Side-chain substitutions in a minibinder directed at dihydrofolate reductase

The target was dihydrofolate reductase from Bacteroidota: MKLSILAAIDRNYGIGKDNALLWHLPADLRFFKTKTTGHTIIMGRNTFESIGGGKPLPNRTTIILTKNPHYNAPENCKIAHSLQHAIDMCANKDELFICGGAQIYALALPLVHTMYITHVHATLQADTFFPKWNPNEWKKVSETHCDADEKHAYSYTFAEYIKY

The starting design was a helical minibinder of 89 residues: MDDGDEKVLKEVKKELKKLFREKEFVDLGLDYIKKKKNDDDLLEIAAKELRKRIKDIPIDPELKEEVIKVVKKHLPRFIQNLKNFLALQ

Backbone model:
């Protein structure tokens, strides 16, 4: 079973502000959809509630990570109280995606061997950040540069990292 | 702006964040985006709902414009979140 991080970050590792993404990048949203459709995704409660006001994304199994034992999950969502608990719930799955937020990324970073990082070529005002990683521990095994255009205010690079 | 005014605006921002997470308002916002309805109508509805939530807070007439500015400042991010959510479906 493969455990992967999926994130988009700006030049200063910013991922969000005021419970929102710093950008609107349709190509990155399509990448996220393509990677996660048919798979299990793990996200923190705050991230889950921010994306769609508590509506789960269709065609994905969503595990909501929270320490609140009384949290009422929507139908078709699962609750886990630790990252290890969430991983253990999925023993027979092929790949699990860690989809944020910042605290969840920080908990996951020591455990994952694959990261899919979209590098957004901008420096934006953020209040939430992806954890810094040691580049000597990670090999960039692919990257795809995409230019800004009429629908994308910034250029960006899809990068895949594998832990040495 | 004095300390009382700052407390009012902080409470207004707090109530607006709660509104933006409520399923009923989220569903309304999604419907407006799917049907390409006017964002100004959604702004008016958000302001009306926010006023209900803060009705017990005495608001100086000078602060009414600042309350509207709080809604105008944060609504575009809410709309962007909903557009992103629709793209991920």
């Amino acid at each position: 079973m493969k455990l992967s991080i999926l994130a988009a970050i700006d030049r200063n590792y910013g991922i969000g502000k005021d419970n929102a993404l710093l950008w609107h990048l349709p190509a990155d949203l399509r990448f996220f959809k393509t990677k996660t459709t048919g798979h299990t995704i793990i996200m923190g409660r705050n991230t889950f509630e921010s994306i769609g006001g508590g509506k789960p994304l269709p065609n994905r199994t969503t595990i909501i990570l929270t320490k609140n034992p009384h949290y009422n999950a929507p139908e078709n969502c699962k609750i886990a109280h630790s990252l290890q608990h969430a991983i253990d719930m999925c023993a027979n799955k092929d790949e699990l995606f860690i989809c944020g937020g910042a605290q969840i990324y920080a908990l996951a970073l020591p455990l994952v061997h694959t990261m899919y990082i979209t590098h957004v070529h901008a420096t934006l005002q953020a209040d939430t950040f992806f954890p810094k990683w040691n580049p000597n521990e990670w090999k960039k095994v692919s990257e795809t540069h995409c230019d800004a255009d009429e629908k994308h205010a910034y250029s960006y690079t899809f990068a895949e990292y594998i832990k040495y | 702006m004095d300390d009382g005014d700052e407390k009012v605006l902080k409470e207004v921002k707090k109530e607006l964040k709660k509104l933006f997470r409520e399923k009923e308002f989220v569903d309304l916002g999604l419907d407006y985006i799917k049907k390409k309805k006017n964002d100004d109508d959604l702004l008016e509805i958000a302001a009306k709902e926010l006023r209900k939530r803060i009705k017990d807070i005495p608001i100086d007439p000078e602060l009414k414009e600042e309350v509207i500015k709080v809604v105008k400042k944060h609504l575009p991010r809410f709309i962007q979140n909903l557009k992103n959510f629709l793209a991920l479906q």

The site comprised the target's loop residues from Lys17 to His24, helical residues from Pro26 to Lys33 and from Glu49 to Gly52, and a loop running on to Arg60. The binder initially laid its fourth helix across this surface, while its first and second helices reached the target's Glu49 and Lys55, respectively. All structures and binding effects described here were computed, and none was measured. Each step was compared with the parent sequence, the best design up to that point.

The first step, R77Y, was predicted to leave binding essentially unchanged. In the binder's fourth helix, Arg77 had hydrogen-bonded to the backbone of target Lys17 and rested against Ala20. Tyrosine gave up the bond but lay against Lys17, Asp18 and Ala20, possibly an even exchange. Arginine was retained.

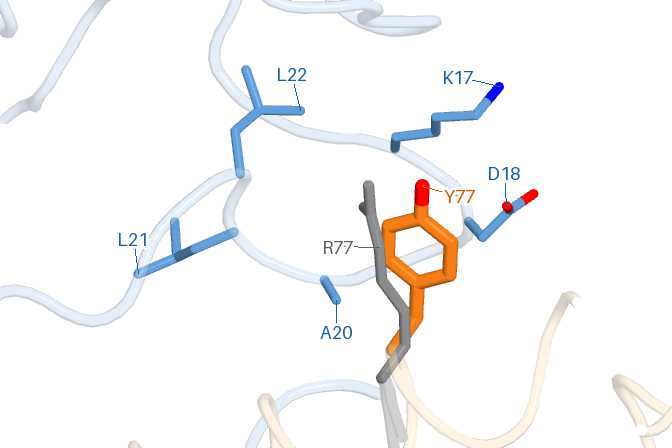
R77Y beside target Lys17, Asp18 and Ala20, with the old side chain gray, the new one orange and target residues blue. The close-ups each come from a single predicted structure, whose polar contacts are dashed; the description keeps to bonds found in a majority of the models.

K23S, in the second helix, likewise made no appreciable difference to predicted binding. Binder Lys23 had no persistent partner, whereas serine formed a hydrogen bond to target Lys55. Such a bond may gain little where it competes with water, and the substitution was not kept.

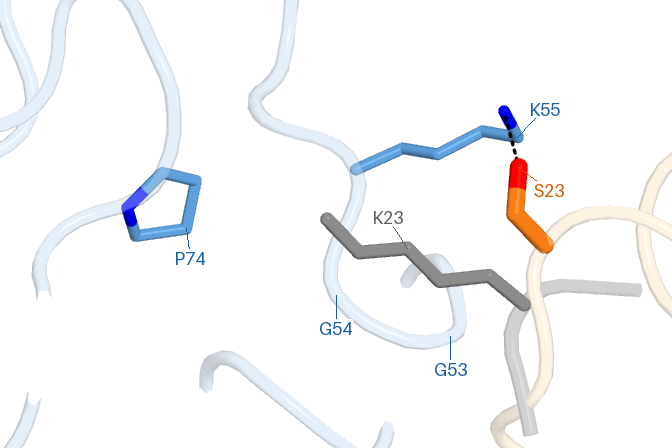
K23S near target Gly53, Gly54 and Lys55.

The pair L30V/L88K was predicted to weaken binding greatly and was discarded. Binder Leu30 had rested on target Lys55, while Leu88, in the fourth helix, had occupied a hydrophobic patch formed by target Leu29, Phe32 and Leu57. The variant could not be placed reliably on the target. Burying a lysine in that patch would be costly, but the shortening at position 30 may also have contributed.

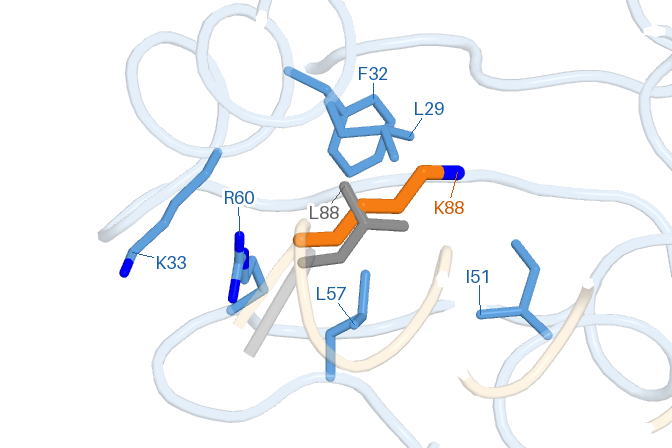
L88K among target Leu29, Phe32 and Leu57.

With K23L/D27P, predicted binding was again much weaker, and no dependable binding arrangement emerged. Proline removed the carboxylate with which binder Asp27 had formed a salt bridge to target Lys55. Lacking a backbone amide hydrogen, it may also have distorted the second helix. Its effect could not be separated from that of the leucine, and neither was retained.

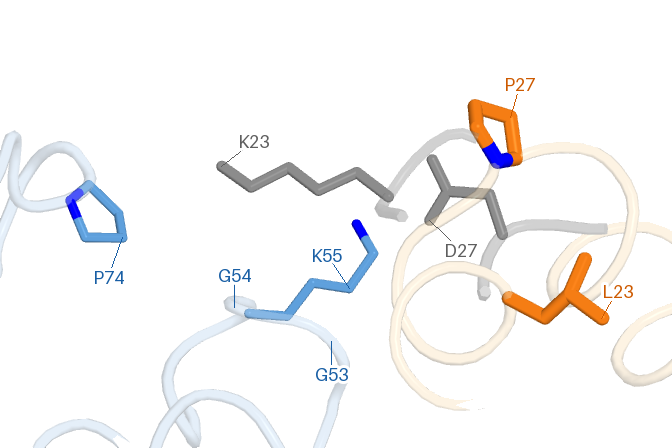
K23L/D27P laid onto the parent's pose, near target Gly53, Gly54 and Lys55.

D2T was predicted to be neutral for binding. Neither residue made a lasting target contact from this loop at the binder's amino terminus. Elsewhere, binder Arg21 settled against target Glu49 and Arg77 lost its hydrogen bond, with no net benefit, so the parent stood.

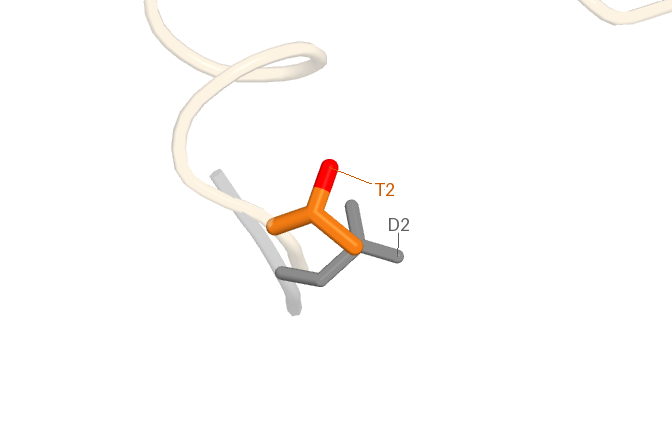
D2T, with no target residue close enough to be drawn.

The next step, R77K, left predicted binding about where it was. Lysine maintained contact with target Ala20 and replaced the bond to the Lys17 backbone with packing and a salt bridge at Asp18. The charges were complementary, but lysine offered no evident advantage over arginine and was not adopted.

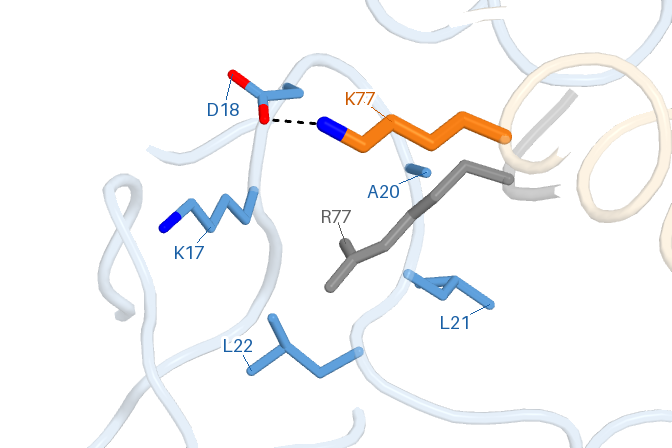
R77K beside target Lys17, Asp18 and Ala20.

Nor was N84R predicted to alter binding. Binder Asn84, in the fourth helix, had hydrogen-bonded to target His24 and touched Leu29. Arginine lost that bond but extended across Leu21, Leu29 and Ile51, while binder Arg77 and Asn81 each lost a contact. The added packing may have offset these losses, and asparagine stayed.

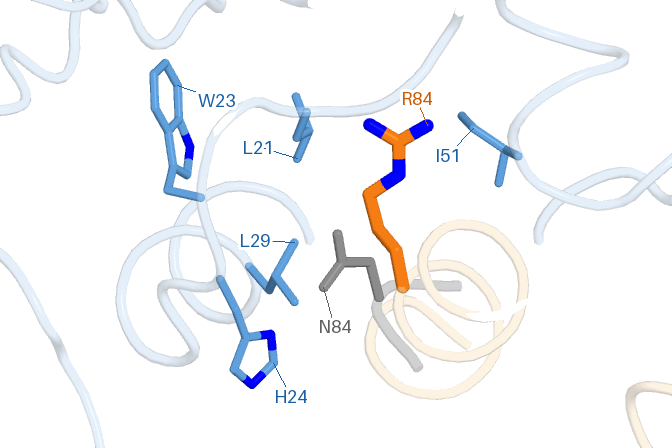
N84R among target Leu21, His24, Leu29 and Ile51.

Reversing a charge with R77E also had little predicted effect on binding and was not carried forward. Glutamate lost arginine's contacts and brought a negative charge close to target Asp18, while binder Ala87 slipped off target Leu29. Since aromatic, basic and acidic replacements fared alike, position 77 appeared to contribute little.

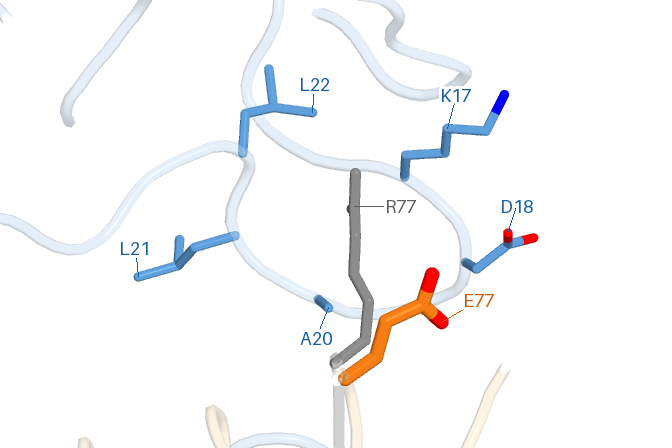
R77E beside target Lys17, Asp18 and Ala20.

For I68Y, the prediction was again unchanged binding. Although it belonged to the fourth helix, this binder position lay away from the target with either side chain. Arg77 once more lost its hydrogen bond at no apparent cost, and the starting design remained the parent.

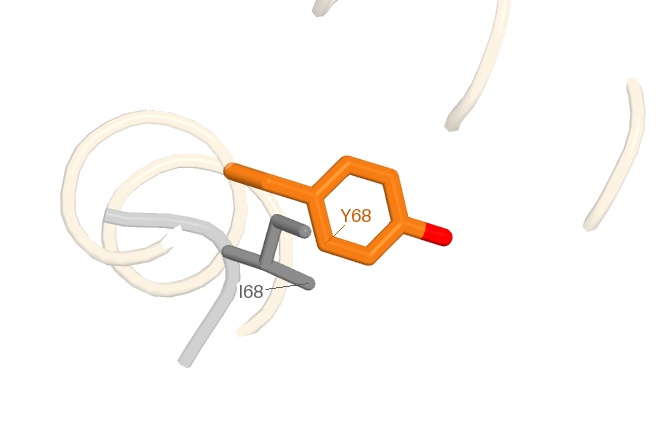
I68Y, with no target residue within drawing range.

A87W was predicted to strengthen binding, and the variant became the parent sequence. Near the end of the binder's fourth helix, Ala87 had reached only target Leu29, whereas the broad indole ring covered His24 and Pro26 as well. Binder Gln80 gained a hydrogen bond to the backbone of target Leu21 and packing against Trp23, and binder Asn84 bonded to the Trp23 backbone, although Arg77 lost its bond. The benefit plausibly came from covering more nonpolar surface and seating the helix more closely.

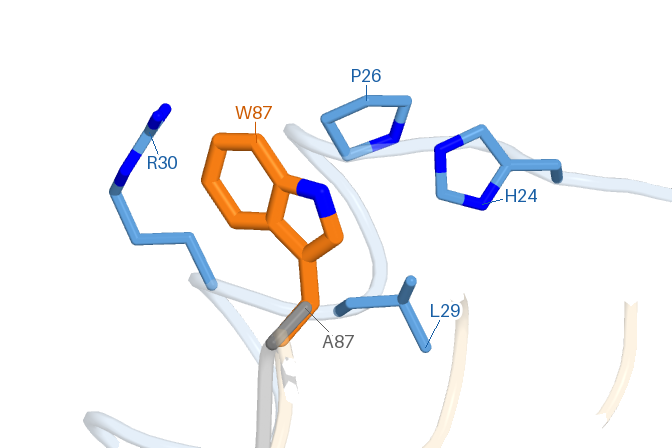
A87W against target His24, Pro26 and Leu29.

Relative to this new parent, W87M was predicted to bind about equally well. Methionine retained target Pro26 and Leu29 but no longer reached His24. Among other adjustments, binder Gln80 traded its contacts with target Leu21 and Trp23 for a hydrogen bond to His24, and binder Phe85 reached target Pro56. A sizeable nonpolar side chain thus seemed sufficient without an aromatic ring, though tryptophan was kept.

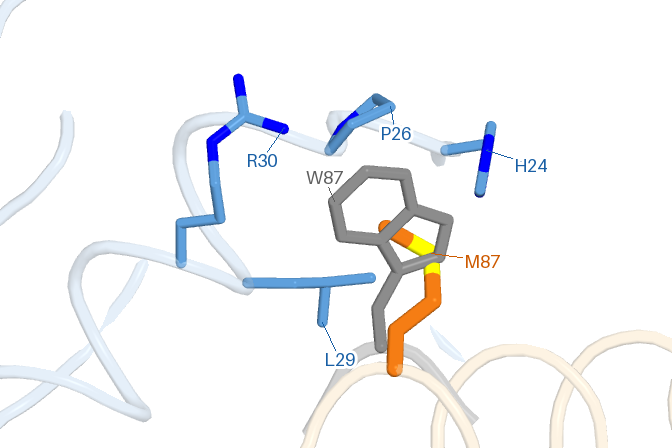
W87M beside target His24, Pro26 and Leu29.

R21Y/V26L was predicted to weaken binding and was set aside. From the binder's first helix, Arg21 had formed a salt bridge with target Glu49 and hydrogen bonds to Asn19, Asn46 and Ser50, despite the nearby positive charge of Arg45. Tyrosine packed against Asn19 and Ser50 but, of those polar interactions, preserved only the bond to Asn19. Leucine at binder position 26 met target Gly53 more fully than valine had, and binder Lys17 gained a salt bridge to target Asp18. The loss of arginine's polar network was a plausible cause, although neither substitution was tested alone.

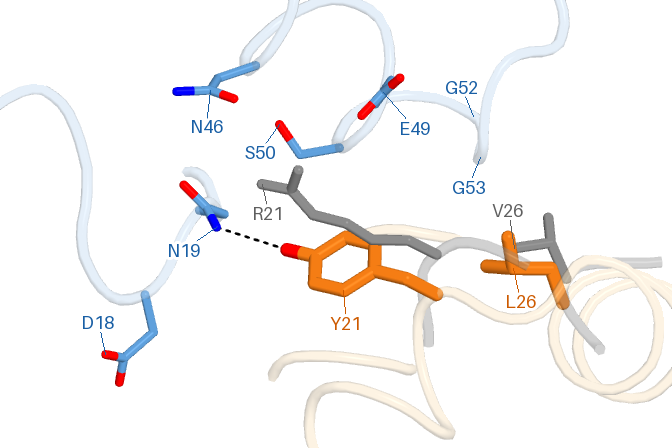
R21Y/V26L near target Asn19, Glu49, Ser50 and Gly53.

A large weakening of binding was predicted for D27W/L88K, which yielded no trustworthy placement and was dropped. It removed the binder's acidic partner for target Lys55 and put a charge where leucine had met target Leu29, Phe32 and Leu57. Each substitution affected a position involved in an earlier severe loss, so either or both could have been responsible.

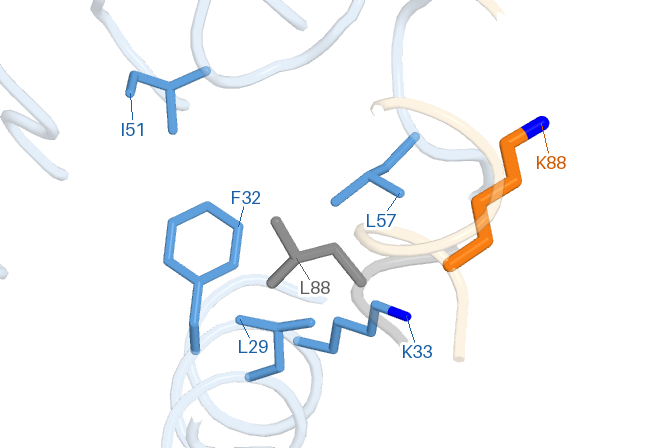
L88K facing target Leu29, Phe32 and Leu57.

The combination E49K/Q80L strengthened predicted binding and was taken as the parent sequence. The binder's own position 49, in its third helix, made no sustained target contact before or after. At position 80, leucine remained against target His24 but gave up glutamine's contacts with Leu21 and Trp23. Elsewhere, binder Arg21, Val26 and His74 gained packing against target Glu49, Lys55 and Asp18, respectively. Leucine's nonpolar surface and helical preference may have helped, as may the altered charge, but the contacts did not settle which substitution mattered.

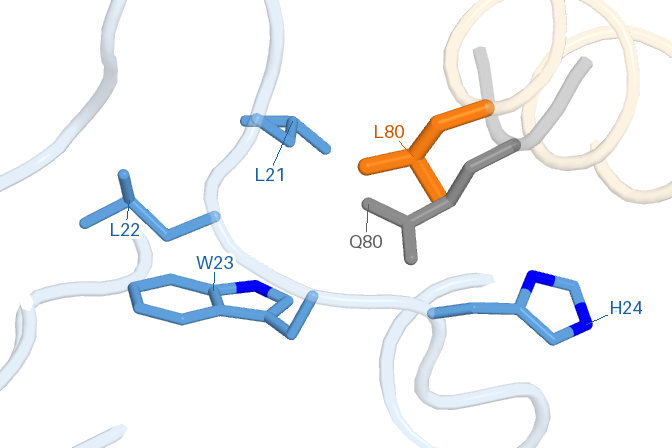
Q80L beside target Leu21, Trp23 and His24.

L88M was predicted to strengthen binding further and was retained. Like leucine, methionine sat against target Leu29, Phe32 and Leu57, with its backbone hydrogen-bonded to Arg60. The differences lay elsewhere: binder Asn81, Asn84 and Phe85 gained packing against target Ile51, Leu21 and Pro56, respectively, and binder Arg21 was no longer close to target Arg45. The flexible, unbranched side chain may have let the helix settle better while keeping the patch hydrophobic.

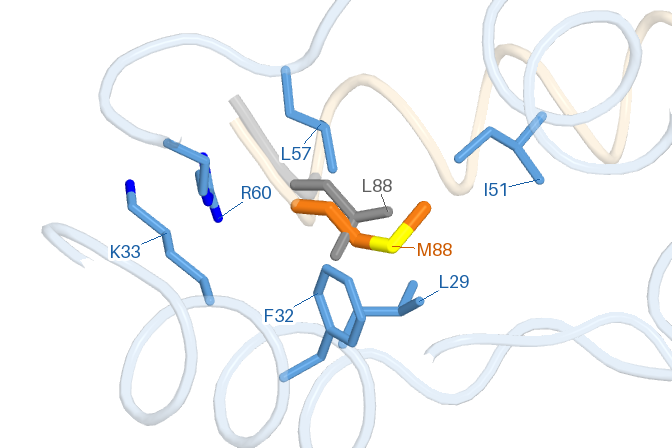
L88M among target Leu29, Phe32, Leu57 and Arg60.

The best design overall carried E49K/Q80L/A87W/L88M. It had a confidently modelled interface and was predicted to bind far more strongly than the starting design.

Its sequence was: MDDGDEKVLKEVKKELKKLFREKEFVDLGLDYIKKKKNDDDLLEIAAKKLRKRIKDIPIDPELKEEVIKVVKKHLPRFILNLKNFLWMQ

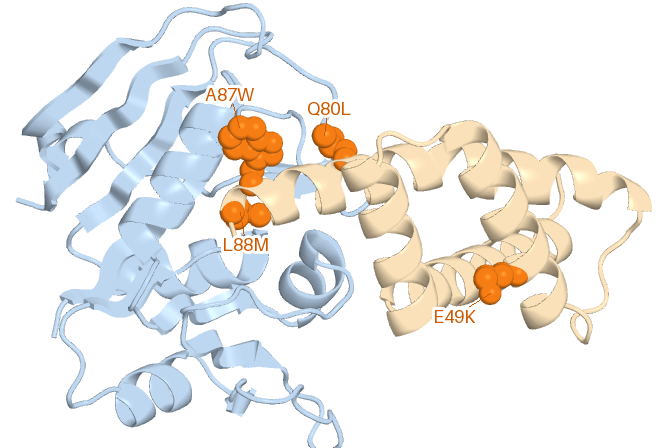
The final complex, with the target pale blue, the binder pale orange and side chains that differ from the start as orange spheres.

Taken together, the predictions favored an interface carried by the binder's fourth helix. Position 88 suited a hydrophobic residue, methionine more than leucine, against target Leu29, Phe32 and Leu57. Position 87 suited a large nonpolar residue, tryptophan or methionine, over target Pro26 and Leu29. Binder Phe85, which was never varied, covered target Ile51, Gly52 and Lys55 to Leu57, while binder Asn81 and Asn84 supplied hydrogen bonds, though arginine was tolerated at 84. Leucine at 80, against target His24, was favored in combination with E49K.

Around this core, the predictions favored keeping binder Arg21 opposite target Glu49 and binder Asp27 opposite target Lys55, whereas substitutions at binder positions 2, 68 and 77, and serine at 23, offered nothing. They argued against lysine at 88, proline or tryptophan at 27, and tyrosine at 21, with the reservation that each had been examined only alongside another substitution.